Designing a minibinder against 7,8-dihydroneopterin aldolase

A phenylalanine stood out from one strand of this site, with an isoleucine and several charged residues on a helix nearby. The target was 7,8-dihydroneopterin aldolase from Bacteroidota, and a 92-residue minibinder faced it with its second and third helices. All structures and binding effects here were computed, and none is an experimental finding.

The target sequence: MDQIALEGMEFFAFHGYYDEEQRIGNKYGVDLFIRTDLLAAGASDKLDNTVNYEVLYRLIAEEMRAPARLLEHVAHRVLDRVMAELPHVQQVKISVSKFNPPLGGICHRARVTLKRKR

The starting binder: GEKKELEKAKKEIRKEVAKQLKELKKDLKKLRGEKKASSSKAEKAKLQRQIDQREFEFNMVMYEARKYLLQNFKSISLKEAIDFLLDITEGF

The predicted pose of the binder on its target:
């Protein structure tokens, strides 16, 4: 099954378990991978025959703007919307990363990866 | 030791962060006023992109300062670093 990917998206967003984190914000990364049939798009050169990655990006950006306590929750919200609004998507995988989490040492990112299939 | 160095760093950060945020806040106030006064949908969209860029810069100034403190000083907690940086913004 063919794939579309949006990788290395970065957002400044106001997620976090503690209220102070939600007030001051953090830098987050998002990677999204969808599985769908791309034969018609490849053959026709027509946007209507693919899943438009501008729509995917806008959907992700909207969910990143709504604060959540857990990375899993914002990831789950994105998966729900992709499956509900883009019926041609057969599978979706999302990774949401929090950069430089305050763990008492140097850690580049904490990442959660969630999957959904139709 | 480290506590004396932390206090020195906080003093320098307060000065630098306050200076940068003051300029960004001034720009944001101007841009938001211009957007509110405009009747053009295209002009409002252009101004919104400029506002978004300045808000991103504002947040990155705060983020980089917090990152520096937490990576270089063990005696400051996450909550203390956040409270320190939010306190800097109270005067704007």
């Amino acid at each position: 099954m063919d794939q579309i990917a949006l990788e290395g998206m970065e957002f400044f967003a106001f997620h976090g378990y503690y209220d102070e984190e939600q007030r001051i914000g953090n830098k987050y990364g998002v990677d999204l991978f969808i599985r769908t049939d791309l034969l018609a798009a490849g053959a026709s050169d027509k946007l209507d025959n693919t899943v438009n990655y501008e729509v995917l990006y806008r959907l992700i950006a909207e969910e990143m703007r709504a604060p959540a306590r857990l990375l899993e929750h914002v990831a789950h919200r994105v998966l729900d919307r992709v499956m509900a609004e883009l019926p041609h998507v057969q599978q979706v995988k999302i990774s949401v990363s929090k950069f430089n989490p305050p763990l008492g040492g140097i850690c580049h990112r904490a990442r959660v990866t969630l999957k959904r299939k139709r | 030791g480290e506590k004396k160095e932390l206090e020195k760093a906080k003093k320098e950060i307060r000065k630098e962060v306050a200076k940068q945020l003051k300029e960004l806040k001034k720009d944001l106030k101007k841009l938001r006023g211009e957007k509110k006064a405009s009747s053009s949908k295209a002009e409002k969209a252009k101004l919104q992109r400029q506002i978004d860029q300045r808000e991103f810069e504002f947040n990155m100034v705060m983020y980089e300062a917090r990152k520096y403190l937490l990576q270089n000083f063990k005696s400051i907690s996450l909550k203390e670093a956040i409270d320190f940086l939010l306190d800097i913004t109270e005067g704007f």

The opening round made N59Q/I88A. The binder's Asn59, on helix 2, lay against target Phe12, while Ile88, on helix 3, had no lasting contact. The variant was predicted to bind less avidly than the start and was dropped. Gln59 still met Phe12, but binder Leu86 lost target Arg23. Neither edit could be blamed alone.

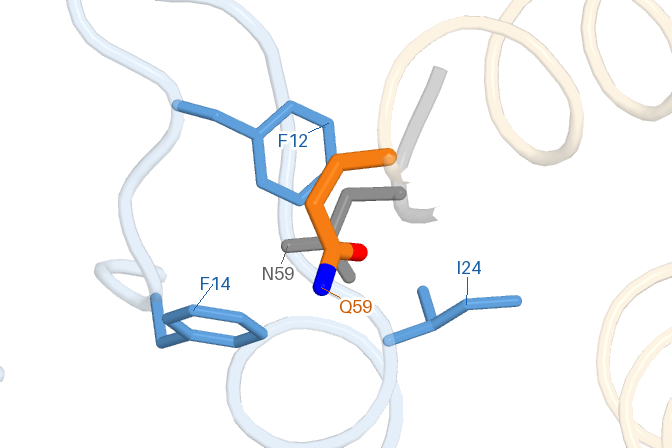
N59Q near target Phe12, Phe14 and Ile24, with the old side chain gray, the new one orange and target residues blue. These views use one predicted model apiece and draw its polar contacts as dashes; the text goes by what most predictions agree on, which may be fewer bonds.

Next came R66K on helix 2, where arginine touched target Ile24 and hydrogen-bonded to Asn26 and the Gly25 backbone. This variant was the stronger predicted binder and became the working design. Lysine kept only the backbone bond, so the contacts did not explain the gain.

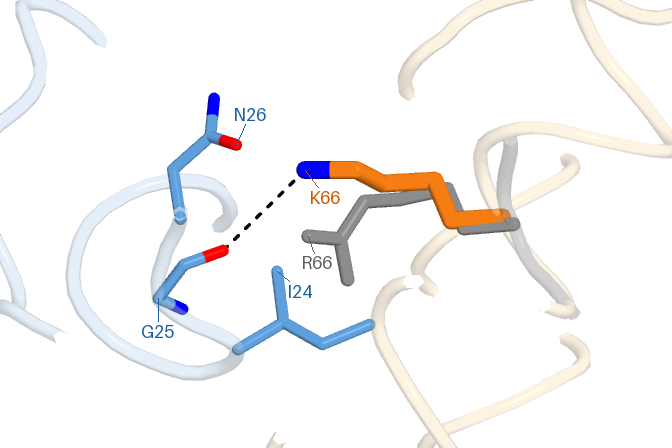
R66K beside target Ile24, Gly25 and Asn26.

M62K/I82V changed both helices. Met62 rested on target Ile24, and Ile82 on Glu20, Glu21 and Ile24. With the pair in place, predicted binding was stronger, and both were kept. Lys62 still lay along Ile24, and Val82 gave up Glu21. Lysine's charge may have suited the nearby glutamates, though neither edit was tested alone.

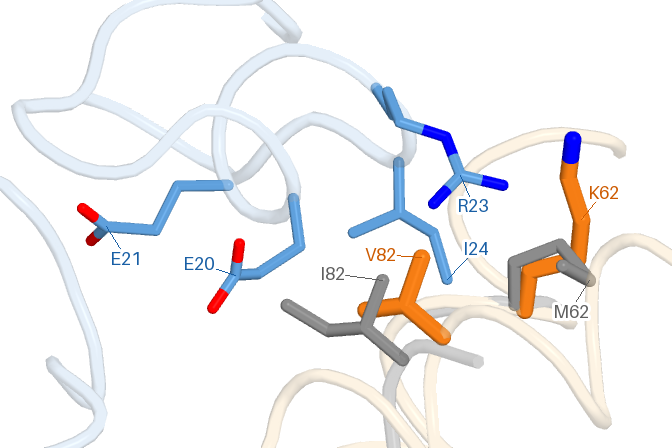
M62K/I82V with target Glu20, Glu21, Arg23 and Ile24.

N59L/K79R replaced the asparagine against target Phe12 and a helix 3 lysine against Glu20. The computed outcome, relative to the working design, was a loss. Leu59 still met Phe12, while Arg79 only grazed Glu20. Offering the ring a greasier partner was apparently not enough.

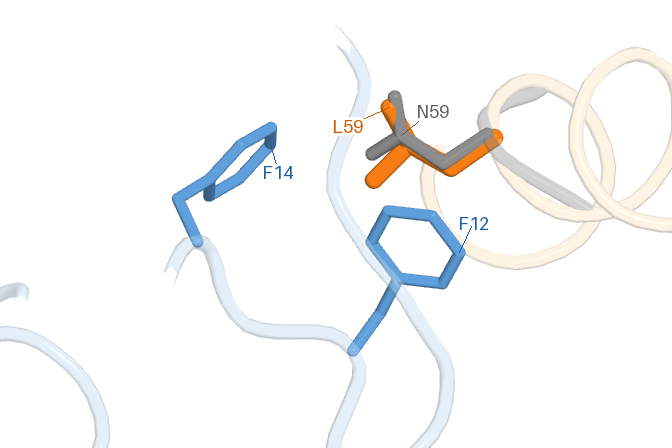
N59L near target Phe12 and Phe14.

N59K/L86W altered the same asparagine and the helix 3 leucine touching target Arg23. The pair greatly weakened the predicted interaction. The binder could not be placed reliably, so crowding by either larger residue was only a guess.

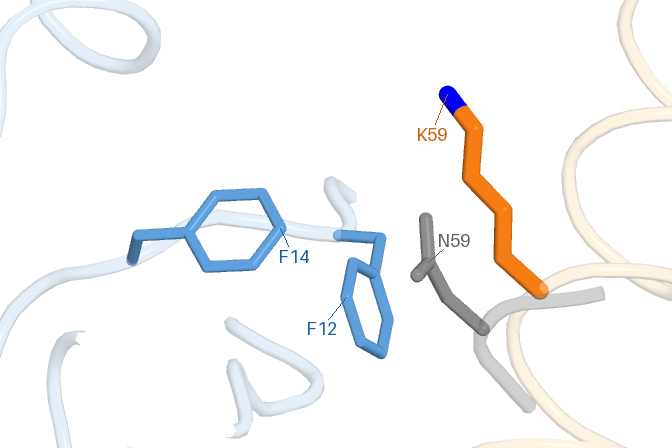
N59K near target Phe12 and Phe14.

L85Q replaced a helix 3 leucine resting on target Ile24. The variant was expected to bind far less avidly than the working design. Gln85 hydrogen-bonded to the Ile24 backbone, but binder Asp83 lost its salt bridge with target Arg23. The new bond probably did not repay putting a polar group beside a hydrophobic side chain.

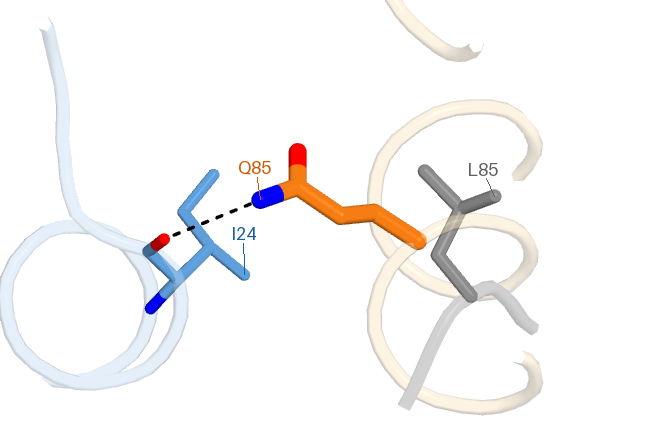
L85Q beside target Ile24.

N59G removed the side chain lying against target Phe12. This variant was the stronger predicted binder and became the working design. Gly59 hardly reached Phe12, and binder Met60 and Tyr63 left it, but binder Phe56 gained target Glu10 and Phe11, and Tyr63 gained Phe99. The freed space probably let the helix resettle, consistent with the poorer showing of every variant with a larger residue here.

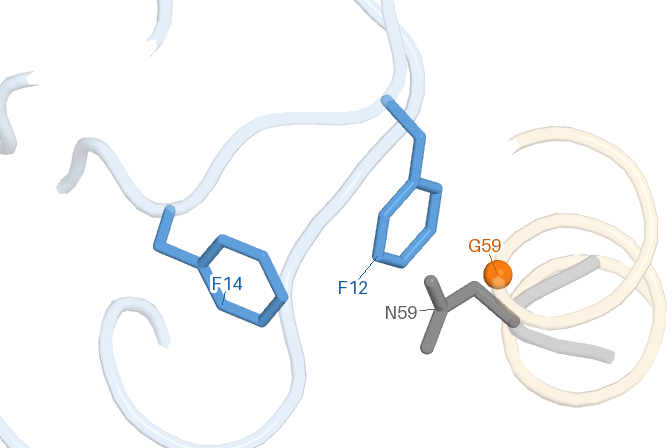
N59G near target Phe12 and Phe14.

Y63F took the hydroxyl from a helix 2 tyrosine that touched target Asn26, Lys27, Phe99 and Asn100 and hydrogen-bonded to Asn100. Predicted binding stayed about the same, and tyrosine remained. Phenylalanine kept those neighbors without the bond, suggesting that the ring mattered more than the hydroxyl.

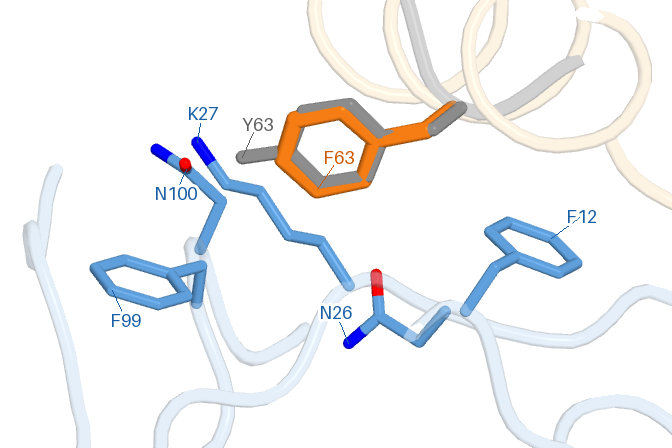
Y63F among target Phe12, Asn26, Lys27, Phe99 and Asn100.

K66H/L86F changed the lysine bonded to the target's Gly25 backbone and the leucine against Arg23 and Ile24. The computed outcome was a large loss. His66 touched Ile24 without that bond, Phe86 kept only Arg23, and binder Tyr63 left target Lys27, Phe99 and Asn100 for Phe12. One or both new rings may have displaced the binder.

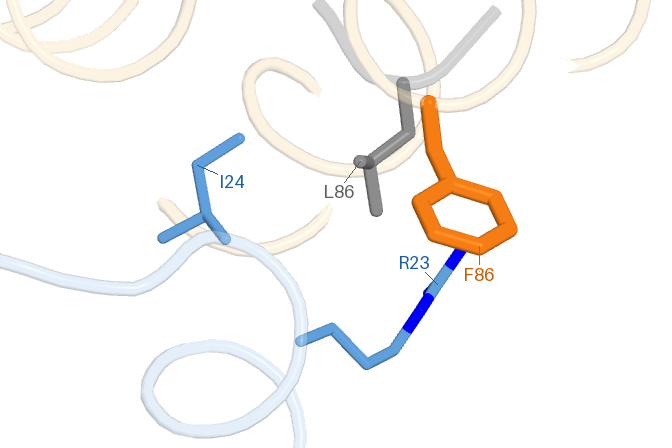
L86F beside target Arg23 and Ile24.

M60Y replaced a helix 2 methionine lying along target Lys27. It greatly weakened the predicted interaction. Tyr60 still met Lys27, but binder Lys66 lost its bond to target Gly25, perhaps because the broad ring held the helix away.

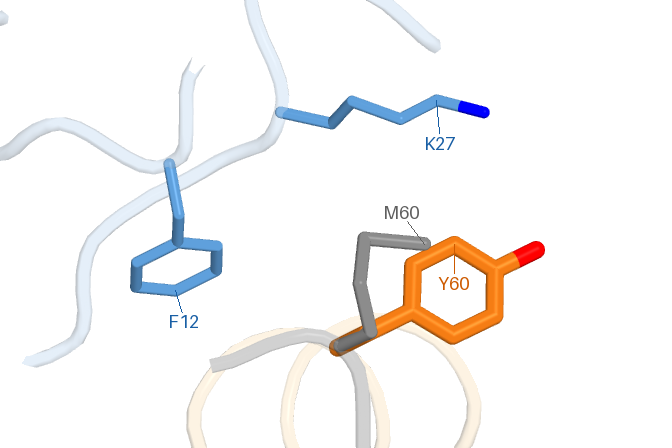
M60Y near target Phe12 and Lys27.

K67F/K79R changed a helix 2 lysine against target Asn100 and the lysine now just brushing Glu20. The variant was predicted to bind far less avidly than the working design. Arg79 formed a salt bridge with Glu20 but approached the target's like-charged Arg23. Phe67 kept Asn100, while binder Tyr63 shifted toward Phe12. Repulsion or that shift could have been responsible.

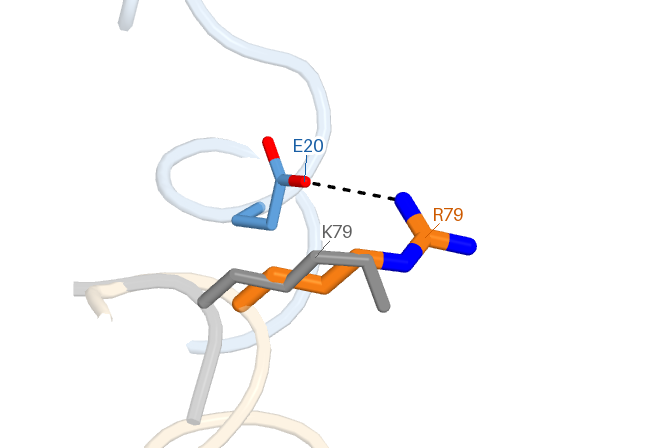
K79R beside target Glu20.

K67Y/L78I changed the lysine at target Asn100 and a helix 3 leucine touching Glu20 and Pro102. This variant was much the weaker predicted binder. Tyr67 kept Asn100, Ile78 lost Glu20, and binder Tyr63 again moved toward Phe12. Both helices seemed less well seated.

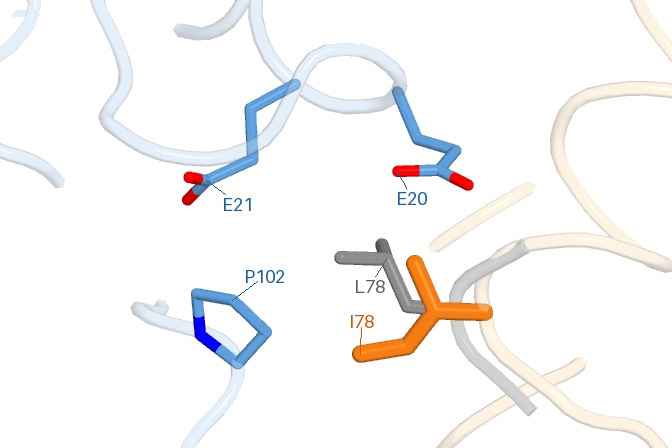
L78I near target Glu20, Glu21 and Pro102.

S38T changed a loop serine with no lasting target contact. Predicted binding was about the same, and the edit was not kept. Threonine likewise stayed clear of the interface.

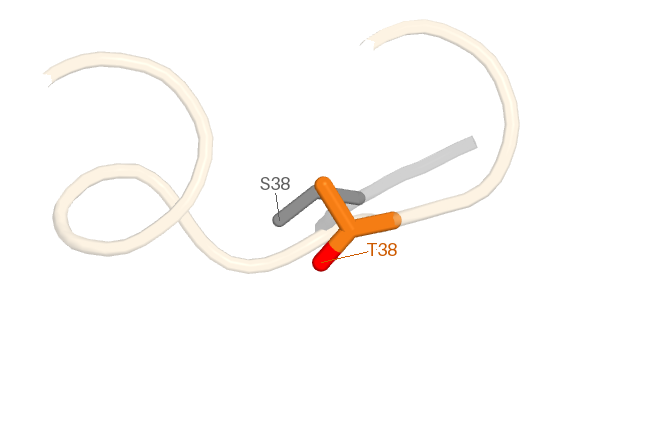
S38T, with no target residue close enough to draw.

L85M replaced the leucine that by now only skimmed target Ile24. The computed outcome was a loss. Methionine also skimmed it, while binder Lys62 lost Ile24 and Lys66 lost its Gly25 bond. Leucine's branched shape may have helped seat the helices.

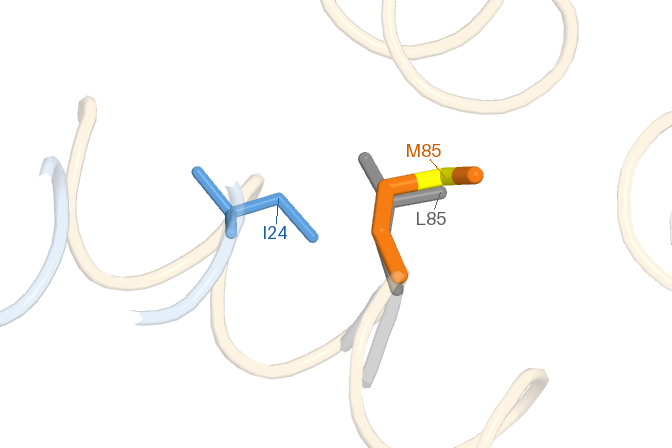
L85M beside target Ile24.

K67Y then came alone, replacing the lysine against target Asn100. It weakened the predicted interaction. Tyr67 kept Asn100, but binder Tyr63 traded its fit against target Lys27 and Phe99 for Phe12 and a bond to the Phe99 backbone. A ring at 67 apparently disturbed its neighbor. The loss was smaller than with K67Y/L78I, suggesting that L78I had added a cost.

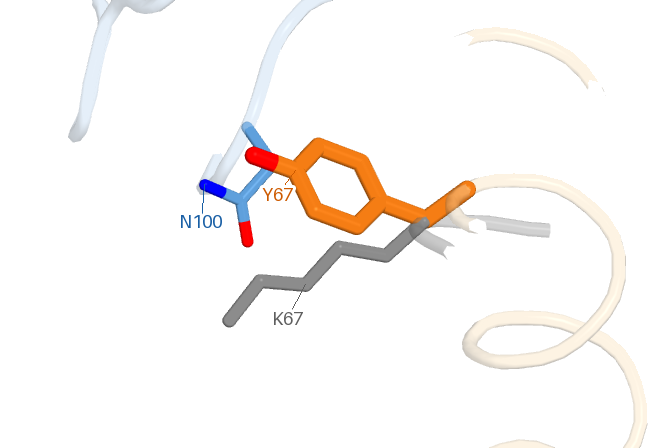
K67Y beside target Asn100.

L78Y/F92V changed the leucine on target Glu20 and Pro102 and the binder's terminal phenylalanine, which had no lasting contact. The variant was predicted to bind more avidly and became the working design. Tyr78 kept both partners and added Glu21, while Val92 stayed clear. A broad ring with a polar tip plausibly suited proline and glutamates, though its share was not isolated.

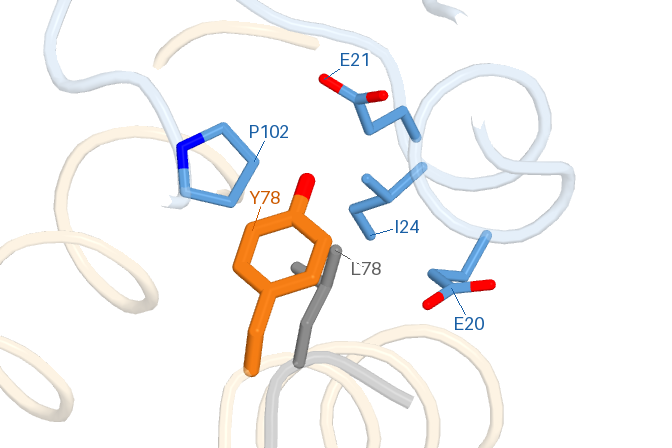
L78Y among target Glu20, Glu21, Ile24 and Pro102.

K67Q put a neutral amide in place of the lysine at target Asn100. This variant was the weaker predicted binder. Gln67 kept Asn100, but binder Tyr63 lost target Phe99, and Lys62 lost a bond to the Ile24 backbone. Since glutamine and the rings all fell short, lysine's charge or flexible reach probably mattered.

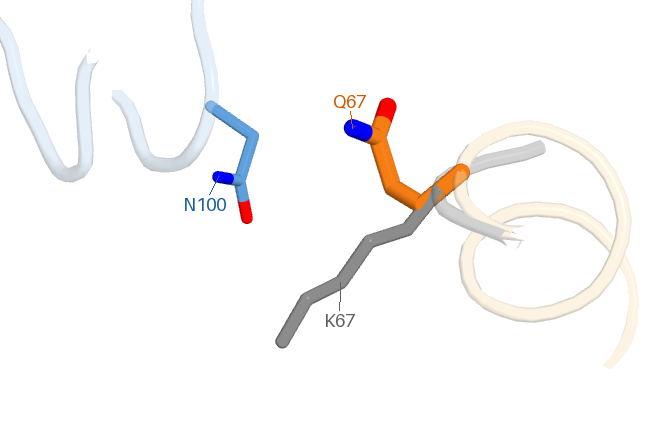
K67Q beside target Asn100.

M60I/D83N changed the methionine along target Lys27 and the helix 3 aspartate salt-bridged to Arg23. Predicted binding was about the same, and neither edit was kept. Ile60 held Lys27, while Asn83 hardly reached Arg23. The bridge seemed dispensable, unless isoleucine offset its loss.

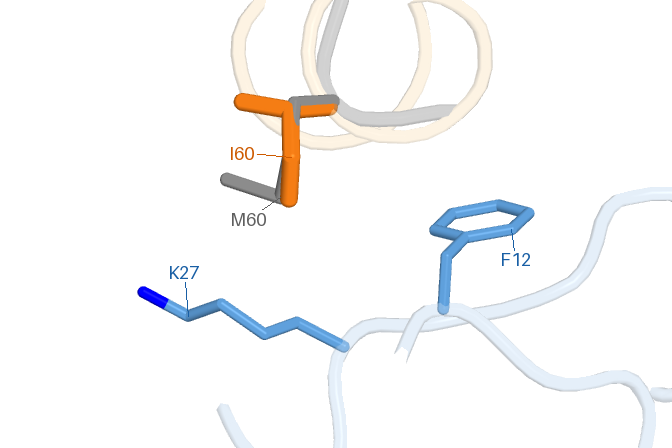
M60I near target Phe12 and Lys27.

Y63M/Q71I replaced the tyrosine among target Asn26, Lys27, Phe99 and Asn100, and a helix 2 glutamine. Both residues had hydrogen-bonded to Asn100. The computed outcome was a loss. Met63 kept only Asn26, and Ile71 made no lasting contact. Y63F had shed both bonds without harm, so the missing ring was the likelier cause.

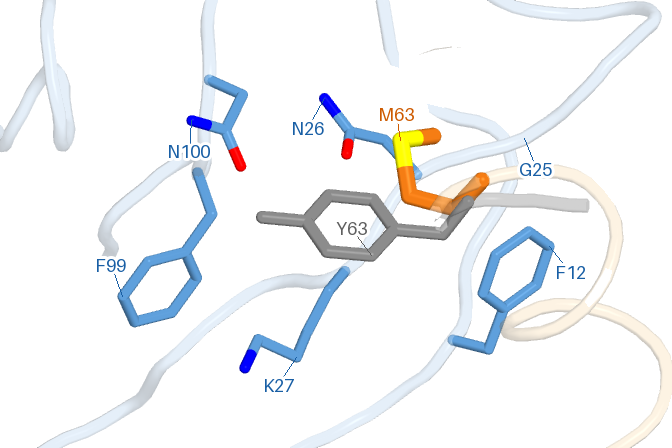
Y63M among target Phe12, Gly25, Asn26, Lys27, Phe99 and Asn100.

The best design overall carried N59G/M62K/R66K/L78Y/I82V/F92V. It was predicted to bind far better than the start, with a confidently modelled interface.

Its sequence: GEKKELEKAKKEIRKEVAKQLKELKKDLKKLRGEKKASSSKAEKAKLQRQIDQREFEFGMVKYEAKKYLLQNFKSISYKEAVDFLLDITEGV

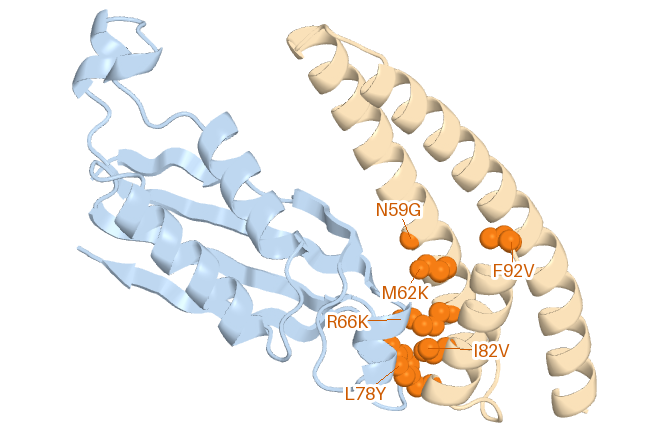
The final complex, with the target pale blue, the binder pale orange and side chains changed from the start as orange spheres.

So what did this target want? On binder helix 2, the predictions favored glycine at 59, apparently making room for Phe56 to lie across target Glu10, Phe11 and Phe12. They favored an aromatic ring at 63, hydroxyl optional, against target Asn26, Lys27, Phe99 and Asn100, and an aliphatic residue at 60 along Lys27. The preferred design had lysine at 62 against target Phe12 and Ile24, at 67 against Asn100, and at 66, although that one ended without a lasting contact.

On helix 3, the predictions favored tyrosine at 78 over target Glu20, Glu21 and Pro102, and valine at 82 against Glu20 and Ile24, each gained alongside another edit. They also favored keeping leucine at 85 and 86, near target Ile24.

They argued against tyrosine at 60, rings or glutamine at 67, and glutamine or methionine at 85. Less certainly, because the edits came in pairs, they disfavored larger residues at 59, histidine at 66, isoleucine at 78, arginine at 79 and rings at 86. Throughout, a new hydrogen bond or salt bridge appeared to count for less than how the helices sat on the target.